Substitutions in an antibody Fv against an archaeal transcription factor IIB

A glutamate sits in a loop just beyond the acidic end of a helix in the target, a transcription initiation factor IIB family protein from Halobacteriales. The site extends from this residue across helices bearing both hydrophobic and basic side chains. All structures and effects described here are computed, not measured.

Target sequence: MRNAYSVLNRELGLPVPPQQPVAFVPKLASEVDTSAETRHEASQIAERAAETGRSSGRNPAGVAAACLEIAATDTEDEITQEELAAAADVCSATVRSNRDTLKKQLRR

Starting antibody Fv: VH: EVQLLESGGGLVQPGGSLRLSCAVSGITFSKYRMNWVRQAPGKGLEWIGIIKRSGGTDYATWAKGRFTISRDNSKNTVYLQMNSLRAEDTAVYYCARIVRRYGIGAWLDLWGQGTLVTVSS VL: DIQMTQSPSSVSASVGDRVTITCQSSPSDVEVSVSWYQQKPGKAPKLLIYEDTKLQSGVPSRFSGSGSGTDFTLTISSLQPEDFATYYCGGTEDDSLKITFGGGTKVEIK

This is the structural model for those sequences.
Amino acid sequence: MRNAYSVLNRELGLPVPPQQPVAFVPKLASEVDTSAETRHEASQIAERAAETGRSSGRNPAGVAAACLEIAATDTEDEITQEELAAAADVCSATVRSNRDTLKKQLRR
Amino acid sequence: EVQLLESGGGLVQPGGSLRLSCAVSGITFSKYRMNWVRQAPGKGLEWIGIIKRSGGTDYATWAKGRFTISRDNSKNTVYLQMNSLRAEDTAVYYCARIVRRYGIGAWLDLWGQGTLVTVSS
Amino acid sequence: DIQMTQSPSSVSASVGDRVTITCQSSPSDVEVSVSWYQQKPGKAPKLLIYEDTKLQSGVPSRFSGSGSGTDFTLTISSLQPEDFATYYCGGTEDDSLKITFGGGTKVEIK
């Protein structure tokens, strides 16, 4: 269920504020049962990626899933790309594409 | 404050075995991956292998089957078991901490002093 | 697996000189991240540069890393007496924890 702010904006015809990928990290992390360490690192990745101005038009939940995959690899959490894709309602190829884009952005 | 200290080196005959230890202090050892790297006298650095936080290992192709890395988190120690030793295994053996960030790359930010292994009749 | 070809194998230089050391990764279709290490005789290696260009804490700013694709460079902008040492690059692929070292470059006093 969307929060009251989003519901109110839609009811009044106001534009729904764009949600950043970092906003999706806690929900996706809980849904796939990540460690607190993985959740924290994924949030930091999402925040740094937003600072570098990566390409617009990507599904923010799919970007958050990619942040979680990167973080889980670093922490050795047992989370699959397929689990993350399912939680974010995207295909695994989308998570992989977002992961590759994020890594290129974070190199800078 | 963080220290990696190798021990167990010495003289060993060809065909022999030796176990090296690396005692780690000043960090929460169980959170880190550890590497072994060697350097023959007058030669370059040669990566041997890694042990992950989980205990999973990976090795250079030349090391597989002869060298085994293990860890004991209760003792803050990583081990290198070396079997069927040959003259070309004569080297200084270093343990090192590997760091990775954002899945991009990895590097060895902390190194031990090294321990010399000499394989000679 | 990747290979790291480091050059030159040695360089003779004077205090104040600019020194450039290169590493080239292969195969060319694999993205590599490079770290640089300094080793003085009888001592363990010490990390200088990680993630191609990032300076490790406590390393003087005269050291810099650059590069992209398959070609990577360590530069010492003004060589100091304490910089006479052997330098190694270390290469890794994304998602890998295997490190491949270059052959090393000995920087000697002229």

Numbering is sequential along each chain and follows no antibody convention. The loop glutamate, target E76, is initially surrounded by heavy-chain R33, K52, R53 and S54. In CDR-H3, heavy-chain Y102 lies against target I45, R48 and L106, and heavy-chain I104 against target K103, L106 and R107. Light-chain D94 and D95 pair with the target's basic residues. Each candidate is made from the working design, the best so far, and compared with it.

1. Should heavy-chain S54R, V99K and G105F be adopted, the target is predicted to be held more tightly. In CDR-H2, the new arginine bonds to the backbone of target E76, bringing positive charge to an acidic loop. The lysine finds no steady partner, and the phenylalanine only grazes target L106 and R107. Light-chain V32 gains a backbone hydrogen bond to target R107. No single substitution can be credited, and all three enter the working design.

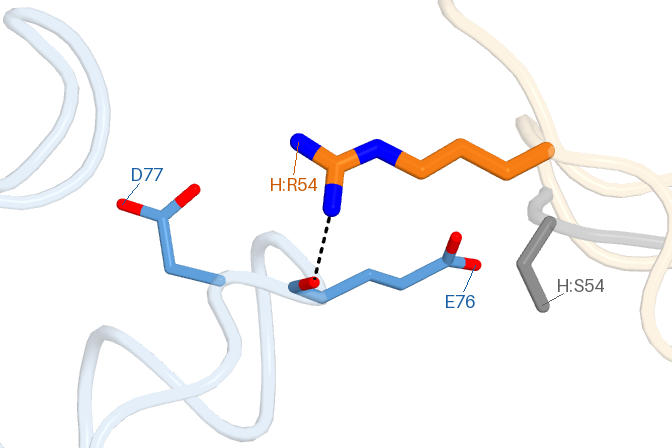
Heavy-chain S54R beside target E76 and D77, with the old side chain gray, the new one orange and the target's residues blue. Each close-up shows one of several predicted models, with close polar atoms joined by dashes; some don't hold up in repeat predictions, and the text doesn't count them.

2. The combination of heavy-chain R54G and R100K with light-chain D95E is predicted to be about neutral for binding. Glycine gives up the hydrogen bond to target E76, while lysine settles against target D74 and glutamate preserves the salt bridge to target K103. Small losses and gains may cancel. The working design is unchanged.

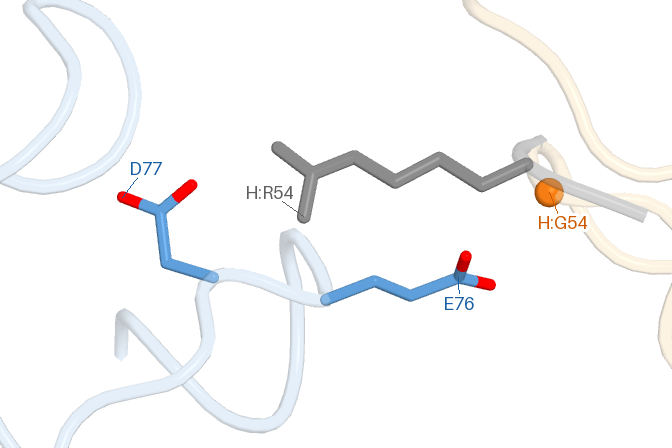
Heavy-chain R54G beside target E76 and D77.

3. Consider heavy-chain R53K with light-chain S33R. Relative to the working design, the computed affinity is lowered. Lysine keeps the hydrogen bonds to target T75 and E76 but loses the salt bridge to target E37, perhaps for lack of reach. The light-chain arginine bonds to the backbone of target R107, at the price of bringing two positive charges together. Either could be costly, and neither is kept.

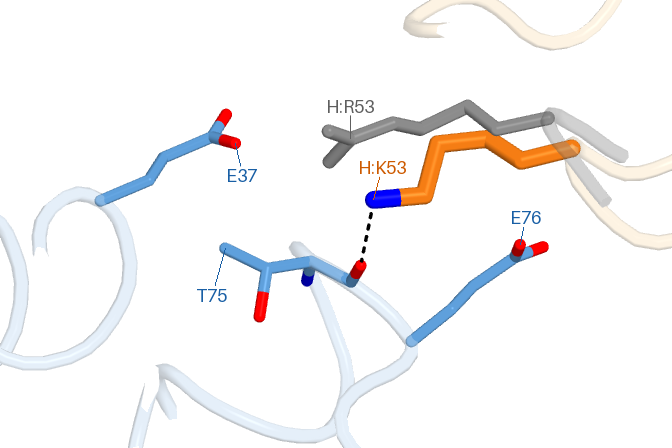
Heavy-chain R53K with target E37, T75 and E76.

4. Two changes are made to the binder: heavy-chain Y102G and light-chain K54R. The predicted outcome for binding is a steep decline. Glycine still bonds through its backbone to target D74, but has no ring to cover target I45 and L106. The light-chain substitution leaves a positive charge near target R48, as before. Lost hydrophobic packing is the likelier cause, and the candidate is set aside.

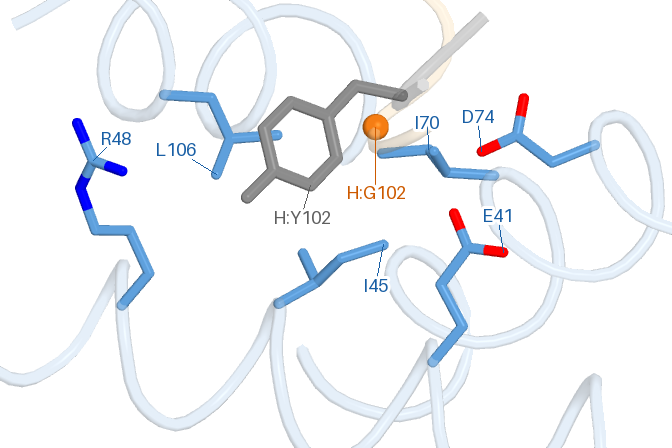
Heavy-chain Y102G among target I45, R48, D74 and L106.

5. Should heavy-chain Y102F and I104R be adopted, the target is expected to be held far more weakly. The candidate cannot be placed reliably on the target, so its contacts are unknown. The original isoleucine rests against target K103 and R107, where an arginine might be repelled, but the loss of the tyrosine hydroxyl may also count. The working design stands.

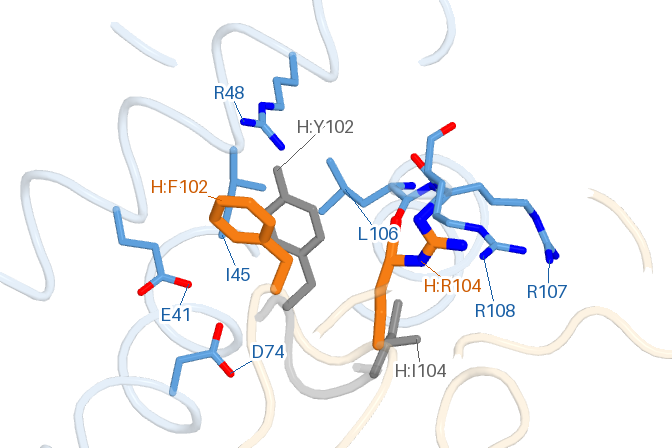
Heavy-chain Y102F and I104R, shown with target I45, R48, L106 and R107.

6. Together, heavy-chain R53H, I104L and F105I are predicted to be strongly unfavorable for binding. Histidine, like lysine before it, holds target T75 and E76 but forms no salt bridge with target E37. Leucine preserves the packing against target K103 and R107, while the new isoleucine makes no lasting contact. Light-chain E31 also loses its salt bridge to target R107. The two missing charge pairs may explain the decline, and nothing is carried forward.

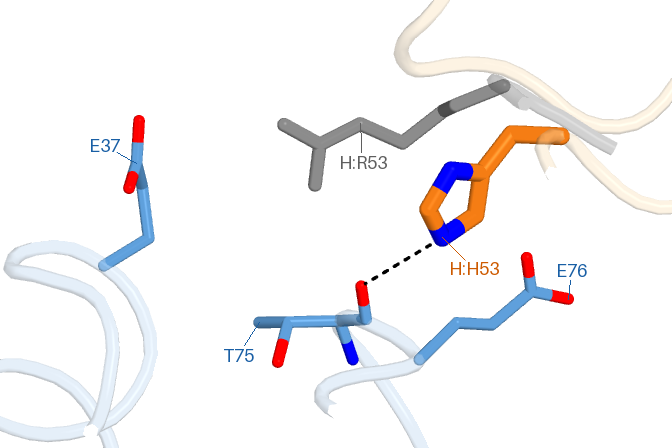
Heavy-chain R53H with target E37, T75 and E76.

7. Consider heavy-chain R33K, R100N and G103T. The modelled affinity is greatly lowered. No dependable arrangement of the complex emerges, so contacts cannot settle the cause. In the working design, which is retained, heavy-chain R33 and G103 both hydrogen-bond to target D74. A threonine, branched close to the backbone, might disturb a loop shape that glycine permits.

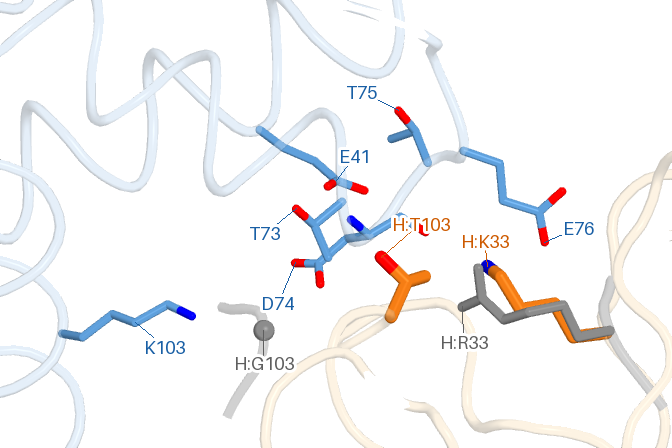
Heavy-chain R33K and G103T, superimposed on the earlier design's pose, with target D74, E76 and K103.

8. Three changes are made: heavy-chain R33Y, I104Y and F105Y. The computed outcome for binding is a decline. Heavy-chain Y33 touches target E76 without the former salt bridge, Y104 keeps target R107 but loses target K103, and Y105 stays peripheral. Heavy-chain K52 and R53 also lose some contacts around the acidic loop, suggesting that the new rings disturb the fit. None is retained.

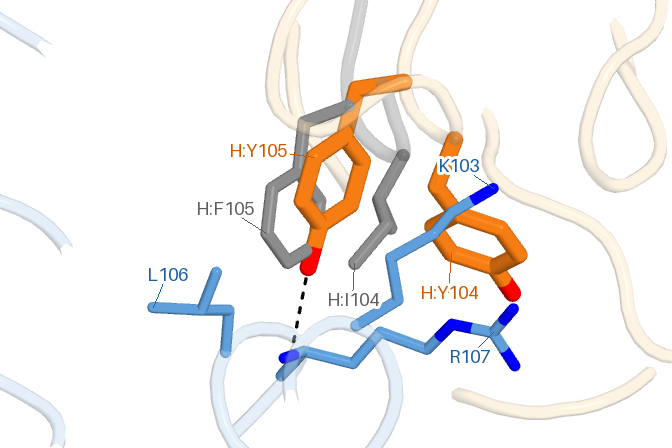
Heavy-chain I104Y and F105Y beside target K103, L106 and R107.

9. Should heavy-chain R101K and light-chain D95T be adopted, the target is predicted to be held about equally tightly. Either basic side chain merely brushes target D74. Threonine removes the salt bridge to target K103, which thus appears dispensable; exposed charge pairs often contribute little because water competes for both partners. The working design stays as it is.

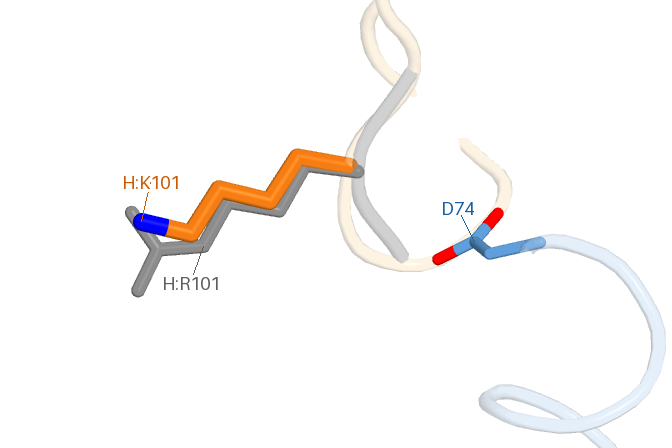
Heavy-chain R101K near target D74.

10. Heavy-chain Y102H with light-chain D94Y is predicted to be strongly unfavorable for binding. Histidine still meets target I45 and L106, but its ring is smaller and more polar, and the backbone hydrogen bond to target D74 disappears. The light-chain tyrosine exchanges a salt bridge with target R107 for packing against target K103. Both losses may contribute, and the pair is discarded.

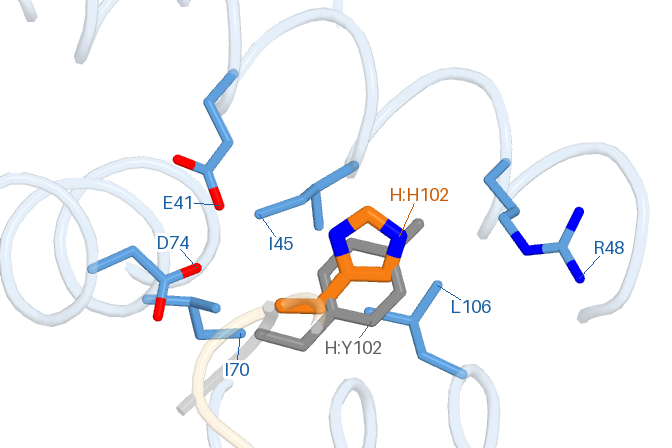
Heavy-chain Y102H among target I45, R48, D74 and L106.

11. Consider heavy-chain R33A and Y102G. The expected affinity is lowered. Alanine gives up the salt bridge to target E76, and glycine again uncovers target I45 and L106. The decline is milder than in candidate 4, which shares the glycine: either the light-chain substitution there added a cost, or removing heavy-chain R33 offers some compensation here. The working design is retained.

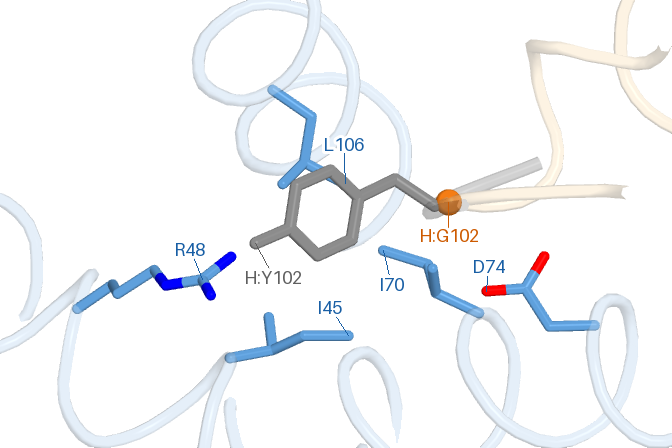
Heavy-chain Y102G with target I45, I70, D74 and L106.

12. The binder receives heavy-chain Y102F and F105L and light-chain D95P. The predicted outcome for binding is a large decline. Phenylalanine preserves the packing against target I45 and L106, leucine has no stable target contact, and proline loses a salt bridge that candidate 9 could spare. These contacts hardly explain so large an effect. Proline may distort CDR-L3, or the missing hydroxyl or heavy-chain F105 ring may matter. None is kept.

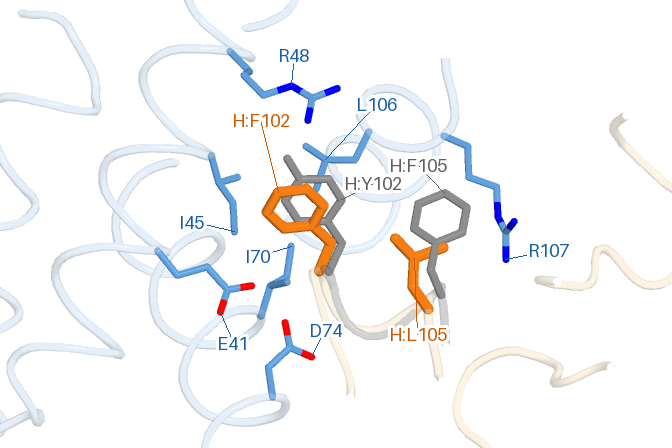
Heavy-chain Y102F and F105L with target E41, I45, L106 and R107.

13. Should heavy-chain Y32S and R33Q be adopted, the target is expected to be held more tightly. Heavy-chain position 32 makes no steady contact before or after. Glutamine replaces the salt bridge to target E76 with a hydrogen bond, while heavy-chain R53 gains packing against target T75 and heavy-chain R54 a backbone hydrogen bond to target E76. A smaller, neutral neighbor may let the basic CDR-H2 settle closer. Both substitutions join the working design.

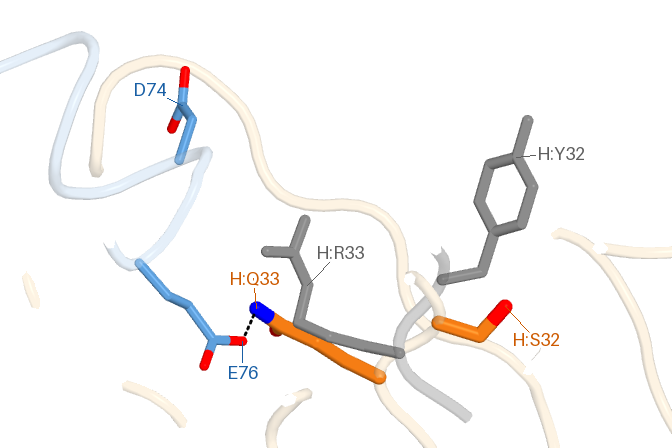
Heavy-chain R33Q and Y32S with target D74 and E76.

14. Heavy-chain R54K and F105L with light-chain V32T are computed to be unfavorable for binding. Lysine still bonds to target E76 but lacks the salt bridge that arginine now makes with target E78. Leucine loses the ring's packing against target R107, whereas threonine preserves the light-chain backbone bond to that residue. The heavy-chain changes seem the likelier causes, and all three are dropped.

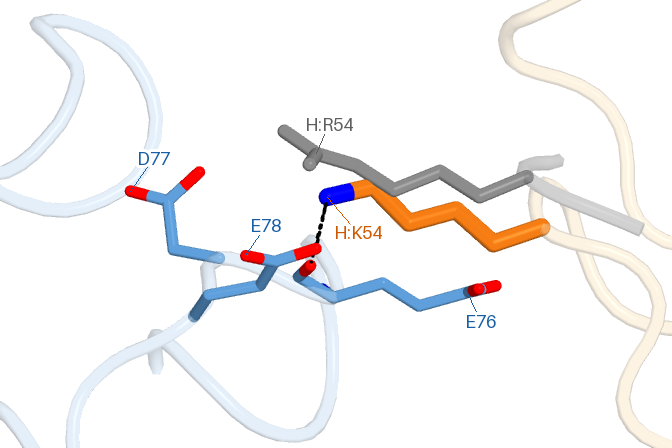
Heavy-chain R54K beside target E76, D77 and E78.

15. Consider heavy-chain K52N and R53L with light-chain D94A. The predicted affinity is lowered. Asparagine and leucine both remain against target E76, but leucine forfeits the salt bridge to target E37 and the hydrogen bond to target T75. Alanine removes a salt bridge to target R107. Charge pairing is thinned at both ends of the site, a plausible cause, and the working design stands.

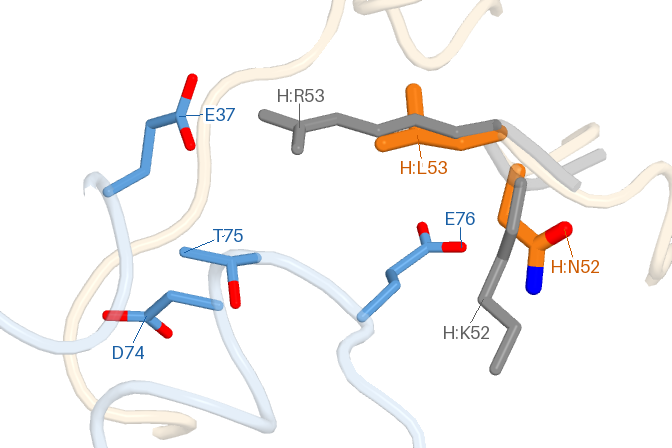
Heavy-chain R53L and K52N with target E37, T75 and E76.

16. Three changes are made: heavy-chain R53Y and Y102F and light-chain D95G. The modelled outcome for binding is a decline. The new tyrosine lies against target T75 and E76 but cannot form a salt bridge with target E37, and glycine releases target K103. Phenylalanine loses target I70 while gaining target E41, Q44 and R48. Its broader contact apparently does not make up for the losses, and the candidate is set aside.

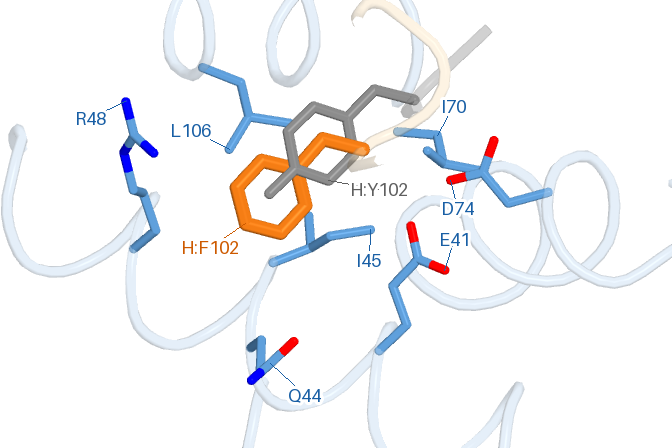
Heavy-chain Y102F among target E41, Q44, I45, R48, I70 and L106.

17. Should heavy-chain Q33A and G103M be adopted, the target is predicted to be held more tightly. Where glycine offered only backbone, methionine lies against target I70, T73, R99 and K103, and its backbone bonds to target D74 as well as K103. Alanine gives up the hydrogen bond to target E76. The flexible, nonpolar methionine plausibly fills vacant space, although its effect is not isolated. Both substitutions enter the working design.

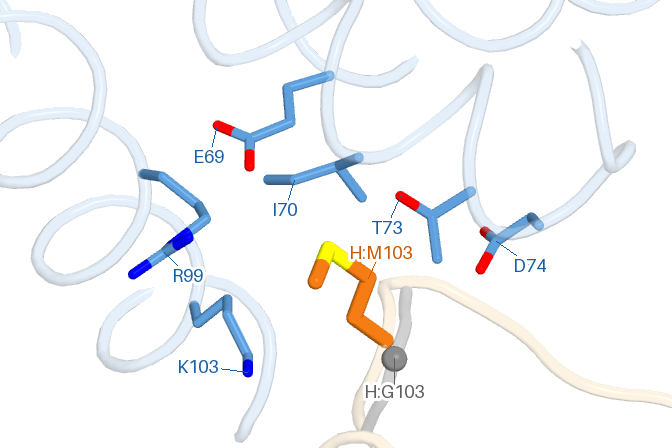
Heavy-chain G103M among target I70, T73, D74, R99 and K103.

18. Heavy-chain Y102K with light-chain E31W is predicted to be strongly unfavorable for binding. Lysine gains a salt bridge to target E41 but loses the tyrosine's packing against target I45 and its hydrogen bond to target R48. Tryptophan removes a salt bridge to target R107. The binder shifts, and heavy-chain R53 loses its bonds to target E37, T75 and E76, so the disturbance appears to spread across the site. Neither substitution is kept.

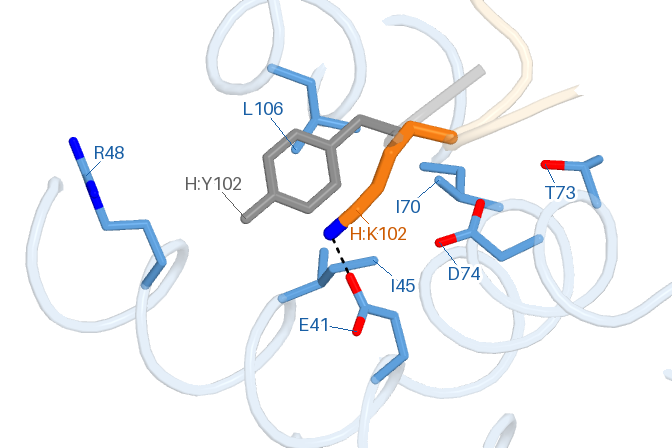
Heavy-chain Y102K among target E41, I45, R48, I70 and L106.

The best design overall is candidate 17, which is predicted to bind far better than the starting Fv. It carries heavy-chain Y32S, R33A, S54R, V99K, G103M and G105F, with the light chain unchanged.

Final sequence: VH: EVQLLESGGGLVQPGGSLRLSCAVSGITFSKSAMNWVRQAPGKGLEWIGIIKRRGGTDYATWAKGRFTISRDNSKNTVYLQMNSLRAEDTAVYYCARIKRRYMIFAWLDLWGQGTLVTVSS VL: DIQMTQSPSSVSASVGDRVTITCQSSPSDVEVSVSWYQQKPGKAPKLLIYEDTKLQSGVPSRFSGSGSGTDFTLTISSLQPEDFATYYCGGTEDDSLKITFGGGTKVEIK

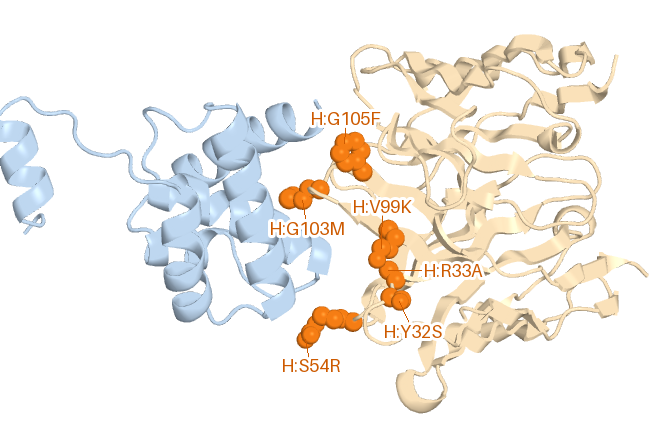
The whole final complex, with the target pale blue, the binder pale orange and the side chains that differ from the start as orange spheres.

The predictions favor a largely hydrophobic CDR-H3 tip against the target's helices. Heavy-chain Y102 covers target I45, I70 and L106 and hydrogen-bonds to target R48. Beside it, heavy-chain M103 supplies a long, unbranched side chain, and heavy-chain I104 an aliphatic one against target K103, L106 and R107. Every candidate that replaces heavy-chain Y102, I104 or the more peripheral F105 fares worse, even with similar residues, although other substitutions always accompany the change.

Around this center, the predictions favor complementary charge: arginines at heavy-chain 53 and 54 for target E37 and E78, and acidic light-chain E31 and D94 for target R107. The case is firmer for heavy-chain R53 than for R54, which gives way to glycine in a neutral candidate. Not every salt bridge appears necessary, since light-chain 95 tolerates threonine and heavy-chain 33 does well with glutamine or alanine. On this evidence, the changes to avoid are replacing the CDR-H3 tyrosine, breaking the arginine's link to target E37, and placing further positive charge beside target K103 and R107.